User: The target is the molybdopterin synthase sulfur carrier subunit from Opitutae.

Target sequence: MQITFRYTSQLATAAGAAEEMVEVENGSSLVDLLRDLAAKHDTDFSKFVVDKDGNVAPTLVVAVNGSQVSFEELVSLDKDSEVMLITPMSGG

Starting nanobody, numbered sequentially along the chain: QVQLQESGGGLVQPGGSLRLSCAASGDISSLTSDGWYRQSPGKQRELVATIYKGGLIYHVYSVKGRFTISRENAKNAWYLQMNSLKPEDTGVYYCHAGSLGRPPSWGQGTQVTVSS

Computed backbone of the complex, before any changes:
């Protein structure tokens, strides 16, 4: 299936693009995909997405097809989707 | 330490197909990505395709629709199905395994030659 990651401001700058279209295995976990995305990019990008333990950064807001998701439960993607990564003001 | 072994290279005609295999052994617990690179004569090694631990897949634009990376987690193996091969696909293909915070591991390479 095809996933489009959309980036806001700081992430877009770090990625060098406002969006990234990728192929993903069906039924993939969103948390695992965010870890993959961090592994694909450099530390300037990945520091906004995951913490040092590989958990989703607590300041990252994620929306799938326009609906914000919570990482307290397993979120799996089973169809072509748009995933927006929103970095709130980091305070710095 | 991770050891990678490629197989499945060879000589094919344009339009033909090959399937490359990579088997990983050793300390594989830290691997984050599994992939294929290639090196054509006179060029630098270039990424062909990657499959990440969580299921993210990347193919370089020149092989999209023709090559498919896949994996078999039970065997710690991944594959590159190469269809509609062209002479410009000729080169040495290396399997590649990425790790968090460590240098990647490389296979020894397998020759793919696409020629009439």
């Amino acid at each position: 299936m095809q996933i489009t990651f959309r980036y806001t401001s700081q992430l877009a700058t770090a990625a060098g693009a406002a969006e990234e279209m990728v192929e993903v295995e069906n039924g993939s976990s969103l948390v695992d995909l965010l870890r993959d995305l961090a592994a694909k990019h450099d530390t300037d990008f990945s520091k906004f997405v995951v913490d040092k333990d590989g958990n989703v950064a607590p300041t990252l807001v994620v929306a799938v097809n326009g609906s914000q998701v919570s990482f307290e439960e397993l979120v799996s993607l089973d169809k072509d989707s748009e995933v927006m990564l929103i970095t709130p003001m980091s305070g710095g | 330490q991770v050891q990678l072994q490629e197989s499945g290279g060879g000589l094919v005609q344009p339009g033909g197909s090959l399937r490359l295999s990579c088997a990983a052994s050793g300390d594989i617990s830290s691997l984050t990505s599994d992939g294929w690179y290639r090196q054509s004569p006179g060029k630098q090694r270039e990424l062909v395709a990657t499959i990440y631990k969580g299921g993210l897949i990347y193919h370089v634009y020149s092989v999209k629709g023709r090559f498919t990376i896949s994996r078999e987690n039970a065997k710690n193996a991944w594959y590159l199905q190469m269809n509609s091969l062209k002479p410009e696909d000729t080169g040495v293909y290396y399997c590649h395994a990425g790790s968090l915070g460590r240098p990647p591991s490389w296979g020894q390479g397998t020759q793919v030659t696409v020629s009439s």

Model: The structures and binding effects here are computed rather than measured, so they may be mistaken.

User: What does Y52K/G55N/L56V do in the binder's CDR2?

Model: The starting design, our first reference, has no reliable placement on the target, so these residues have no contacts to report. The swaps are predicted to impair binding. The new design cannot be placed reliably either, which leaves the cause unclear.

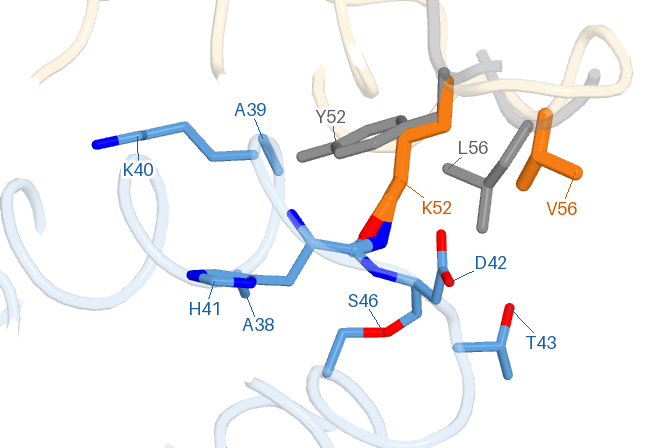
Y52K and L56V near target A38 to T43 and S46, with the old binder overlaid on the new pose, old side chains gray, new ones orange and target residues blue. Throughout, dashed lines are the polar contacts of just the one model drawn; some don't hold up in repeat predictions, and the text doesn't count them.

User: What about Y52G/L56R?

Model: Binder Y52 and L56 still have no known partners, and this pair is expected to hurt. It removes an aromatic ring and trades a hydrophobic side chain for a charged one, but without a trustworthy pose neither change can be tied to a contact.

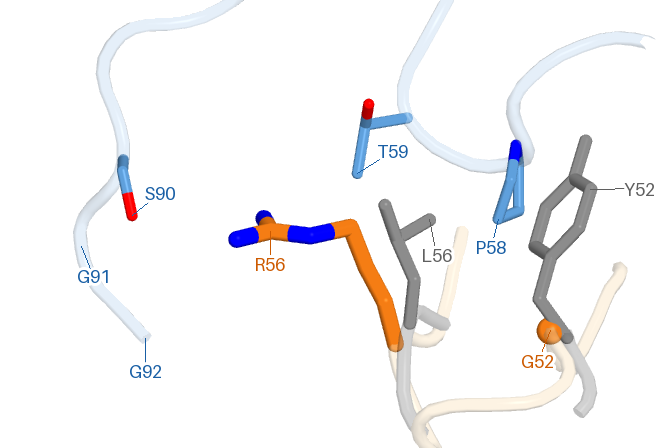
Y52G/L56R near target P58, T59 and S90 to G92, with the old binder overlaid on the new pose.

User: And R102E, in CDR3?

Model: No partner can be assigned to binder R102. Reversing its charge is predicted to be harmful, so the starting design remains the reference. The placement stays uncertain and offers no explanation.

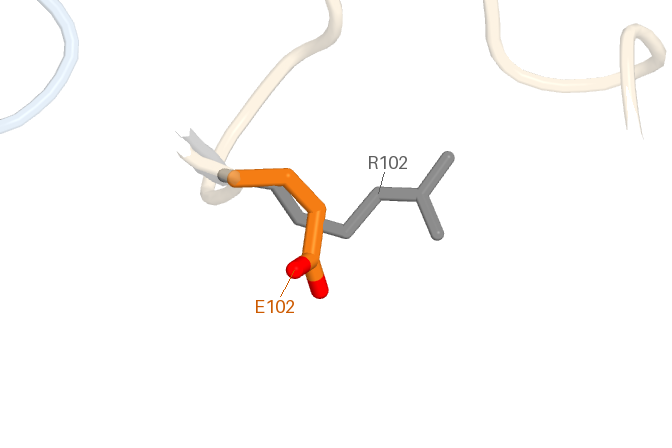
R102E with the old binder overlaid on the new pose and no target residue near enough to draw.

User: How does Y58E, in CDR2, fare?

Model: Binder Y58 likewise has no known partner. The swap is predicted to improve binding, and this design becomes the reference. A credible pose now emerges, in which E58 rests against target K40 and forms a salt bridge with it. That charge pairing, which tyrosine cannot supply, probably helps anchor CDR2.

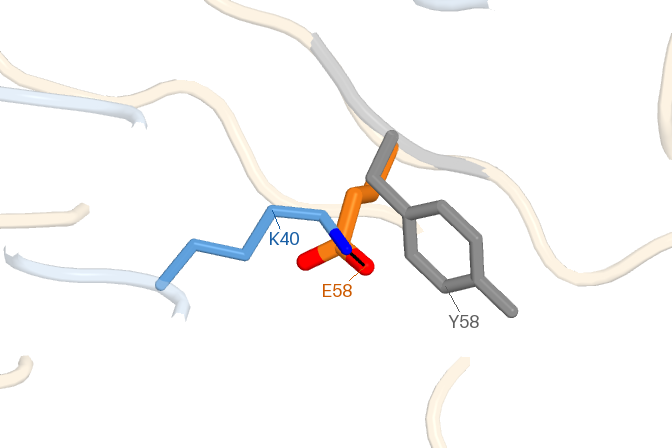
Y58E beside target K40.

User: From there, what does L56I/I57T/E58Y do?

Model: Binder L56 lies against target V22, D36 and L37, and its backbone hydrogen-bonds to D36. Binder I57 touches target E23 and pairs with it backbone to backbone, while E58 holds target K40. The swaps are expected to hurt badly, and the pose becomes uncertain. Giving up the salt bridge is a likely contributor, though the other two swaps may share the blame.

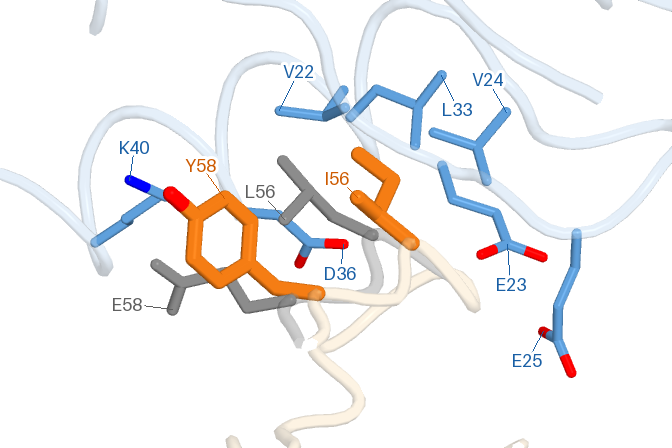
L56I and E58Y overlaid on the reference pose, near target V22 to E25, L33, D36 and K40.

User: What about I57S alone?

Model: Binder I57 has both packing and a backbone hydrogen bond with target E23. Serine is predicted to impair binding, and no dependable pose remains. It could in principle make the same backbone bond, so the cost may come from its smaller packing surface or its weaker preference for an extended strand.

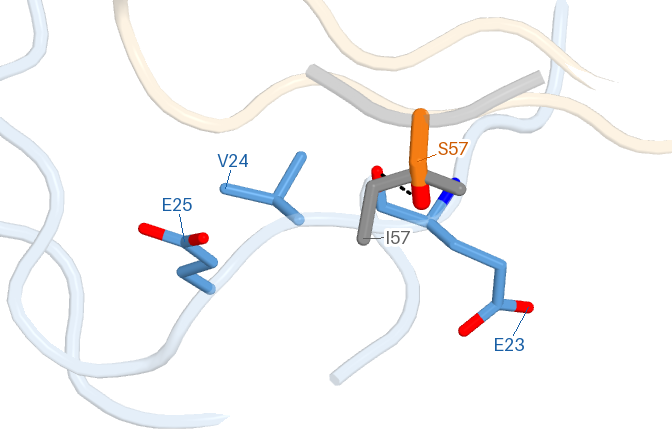
I57S beside target E23, V24 and E25.

User: What happens with I51T/L56N/I57V?

Model: Binder I51 contacts target E25, L56 covers target V22, D36 and L37, and I57 runs alongside target E23. This design is predicted to be very harmful, and it has no clear placement. All three swaps reduce hydrophobic surface, and a polar asparagine seems poorly suited to target V22 and L37, but their effects cannot be separated.

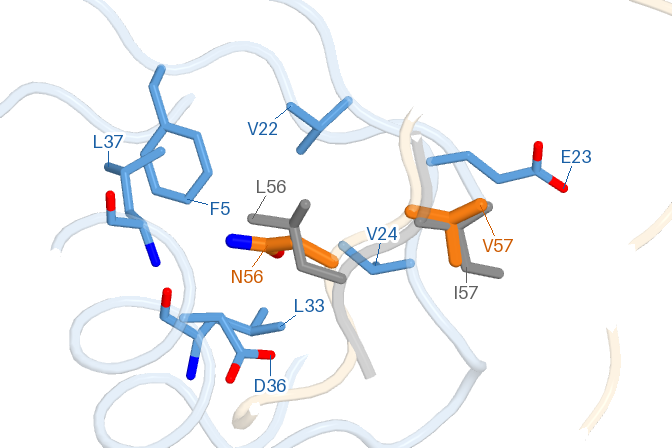
L56N and I57V overlaid on the reference pose, near target F5, V22 to V24, L33, D36 and L37.

User: And Y52R?

Model: Binder Y52 lies against D36, A39 and K40 on a target helix. Arginine is expected to hurt a great deal, and the model no longer settles on a pose. The flat ring may fit that helix surface better than a flexible chain, which also brings positive charge near target K40.

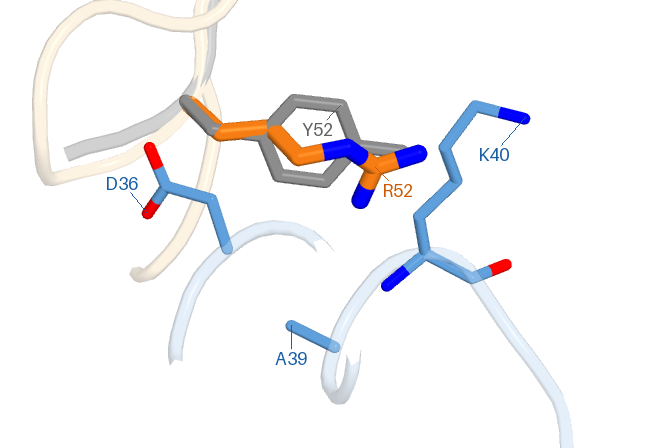
Y52R overlaid on the reference pose, beside target D36, A39 and K40.

User: How does Y52K compare with the reference?

Model: It replaces the same ring over target D36, A39 and K40, and is predicted to impair binding severely. Again the placement is unreliable. Although target D36 is acidic, any attraction to a basic side chain apparently fails to make up for the tyrosine.

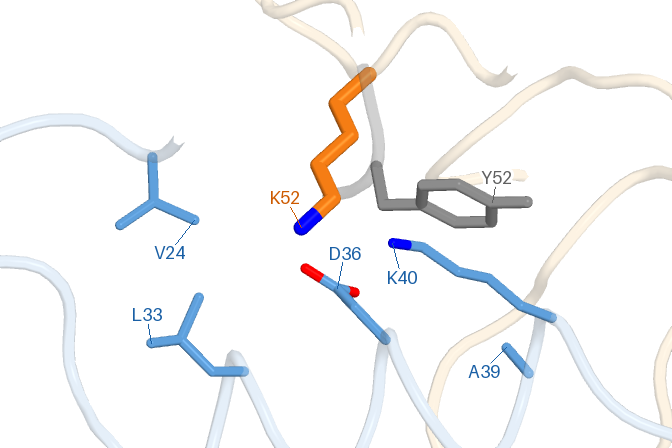
Y52K with target V24, L33, D36, A39 and K40.

User: What does D34M/G98E do?

Model: Neither binder D34 in CDR1 nor G98 in CDR3 touches the target consistently. The pair is expected to help, and both swaps join Y58E in the reference. M34 and E98 make no lasting contact either, so the interface does not explain the gain. An effect on the nanobody's own loops is possible.

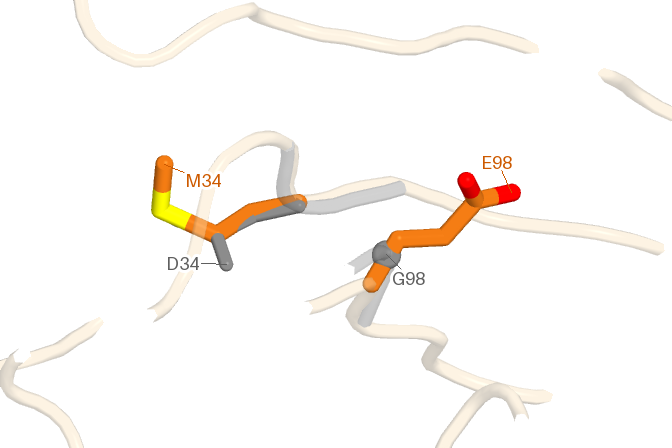
D34M/G98E, with no target residue near enough to draw.

User: What about I57K/R102E?

Model: Binder I57 pairs with target E23, while R102 has no regular partner. Together the swaps are predicted to be harmless but no real help, so the reference stays. K57 keeps the backbone bond and packing and adds a salt bridge to target E23, while binder L56 gains contact with target V24. Lysine's long side chain may preserve what serine could not, yet added contacts do not guarantee a better design.

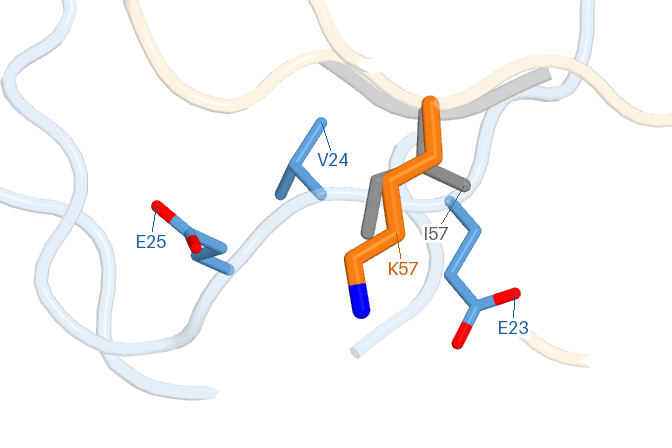
I57K beside target E23, V24 and E25.

User: How does Y52V/G55S/E58W fare?

Model: Binder Y52 covers the target helix, and E58 pairs with target K40. The backbone of binder G55 hydrogen-bonds to target D36 and to the backbone of target E25. These swaps are predicted to be highly harmful, leaving no credible pose. The tyrosine ring and the acid disappear together, and serine may strain a turn that suits glycine, so any of the three could matter.

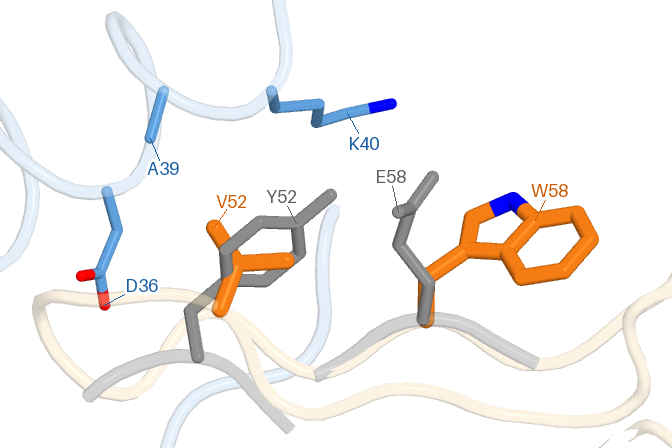
Y52V and E58W overlaid on the reference pose, near target D36, A39 and K40.

User: And Y52N/K53H/L56Y?

Model: Binder Y52 rests on target D36, A39 and K40, K53 only grazes target D36, and L56 sits against target V22, D36 and L37. The combination is expected to hurt greatly, and its contacts cannot be read reliably. Asparagine may cover too little of the helix, and tyrosine may be too bulky for leucine's place, though neither is tested alone.

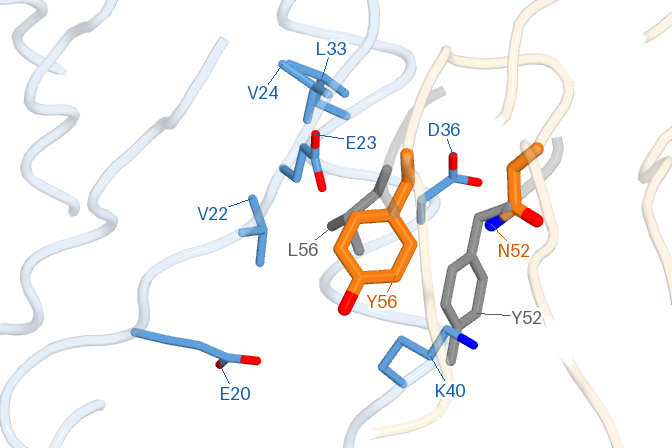
Y52N and L56Y with target E20, V22 to V24, L33, D36 and K40.

User: What does E58D do?

Model: Binder E58 both leans on target K40 and forms a salt bridge with it. Shortening it is predicted to be harmless, with no clear gain, so the reference keeps glutamate. D58 loses the packing but retains the salt bridge, which suggests that charge matters more here than length.

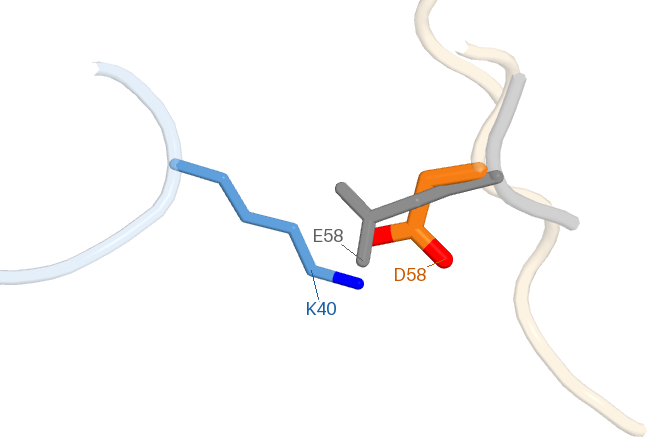
E58D beside target K40.

User: What about K53S/I57K/R102E?

Model: Binder K53 brushes target D36, I57 pairs with target E23, and R102 has no consistent contact. This set is predicted to improve binding, and all three swaps enter the reference. S53 still only brushes target D36. K57 keeps the backbone bond and packing with target E23, without a salt bridge this time, and binder framework residue R71 now reaches target E25.

Since I57K/R102E made little difference to the same reference, K53S appears to tip the balance in this combination. Its own contact does not show why.

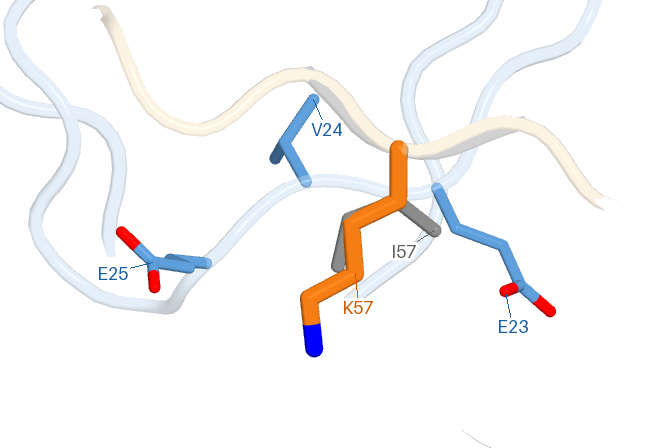
I57K with target E23, V24 and E25.

User: How does S30R/L31F/P104D fare?

Model: Binder S30 and L31 in CDR1 and P104 in CDR3 have no stable partners on the target. The swaps are predicted to be helpful and are carried into the reference. Their replacements also lack stable contacts, so any benefit is presumably indirect, and no single swap can take the credit.

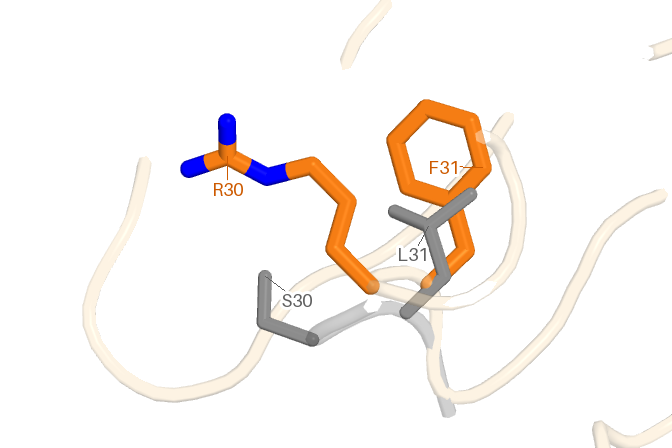
S30R and L31F, with no target residue near enough to draw.

User: What happens with Y52R/S53I?

Model: Binder Y52 still lies on target D36, A39 and K40, with S53 just reaching target D36. The pair is expected to hurt, so the reference stands. R52 contacts target D36 and K40 but misses A39, and I53 only skims target D36. Binder K57 gains packing and a salt bridge with target E25, while binder R71 loses its bridge to that residue and L56 loses target V22 and V24. As with the single swaps at position 52, removing the ring may unsettle CDR2, though S53I could contribute.

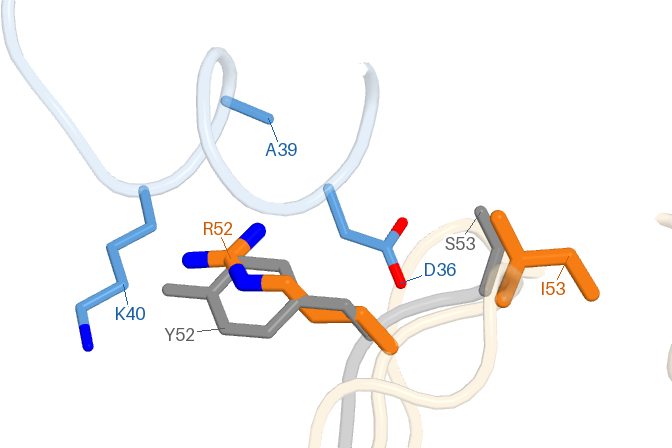
Y52R/S53I beside target D36, A39 and K40.

User: Which design is best overall, and what does this target want from a binder?

Model: The best carries S30R/L31F/D34M/K53S/I57K/Y58E/G98E/R102E/P104D. Together these swaps are predicted to improve binding greatly over the start, with moderate confidence in the modelled interface.

Its sequence: QVQLQESGGGLVQPGGSLRLSCAASGDISRFTSMGWYRQSPGKQRELVATIYSGGLKEHVYSVKGRFTISRENAKNAWYLQMNSLKPEDTGVYYCHAESLGEPDSWGQGTQVTVSS

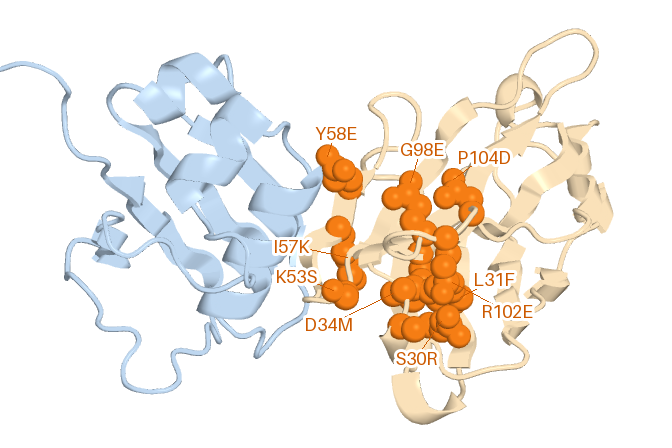
The whole final complex, with the target pale blue, the binder pale orange and side chains that differ from the start as orange spheres.

The predictions favor a CDR2 that spans the target's V22 to E25 strand and its D36 to K40 helix. They favor an acid at binder position 58 to pair with target K40, and glutamate and aspartate serve about equally, although E58 also lies near the like-charged target E20. Position 52 does best as tyrosine against the helix. Leucine at 56 suits target V22, V24 and L37, though it is only ever replaced alongside other residues.

Backbone hydrogen bonds supply much of the rest: binder G54 to target S28 and D36, G55 to target E25 and D36, L56 to target D36, and K57 to target E23. Position 57 appears to accept isoleucine or lysine, and serine is preferred to lysine at 53 in the combination tried. Binder I51 and R71 both contact target E25, the latter with a salt bridge. Swaps in CDR1 and CDR3 can also be expected to help, for reasons the contacts do not reveal.

The predictions argue against a basic residue at binder position 52, serine at 57, and combined CDR2 swaps that give up the leucine at 56 or the acid at 58.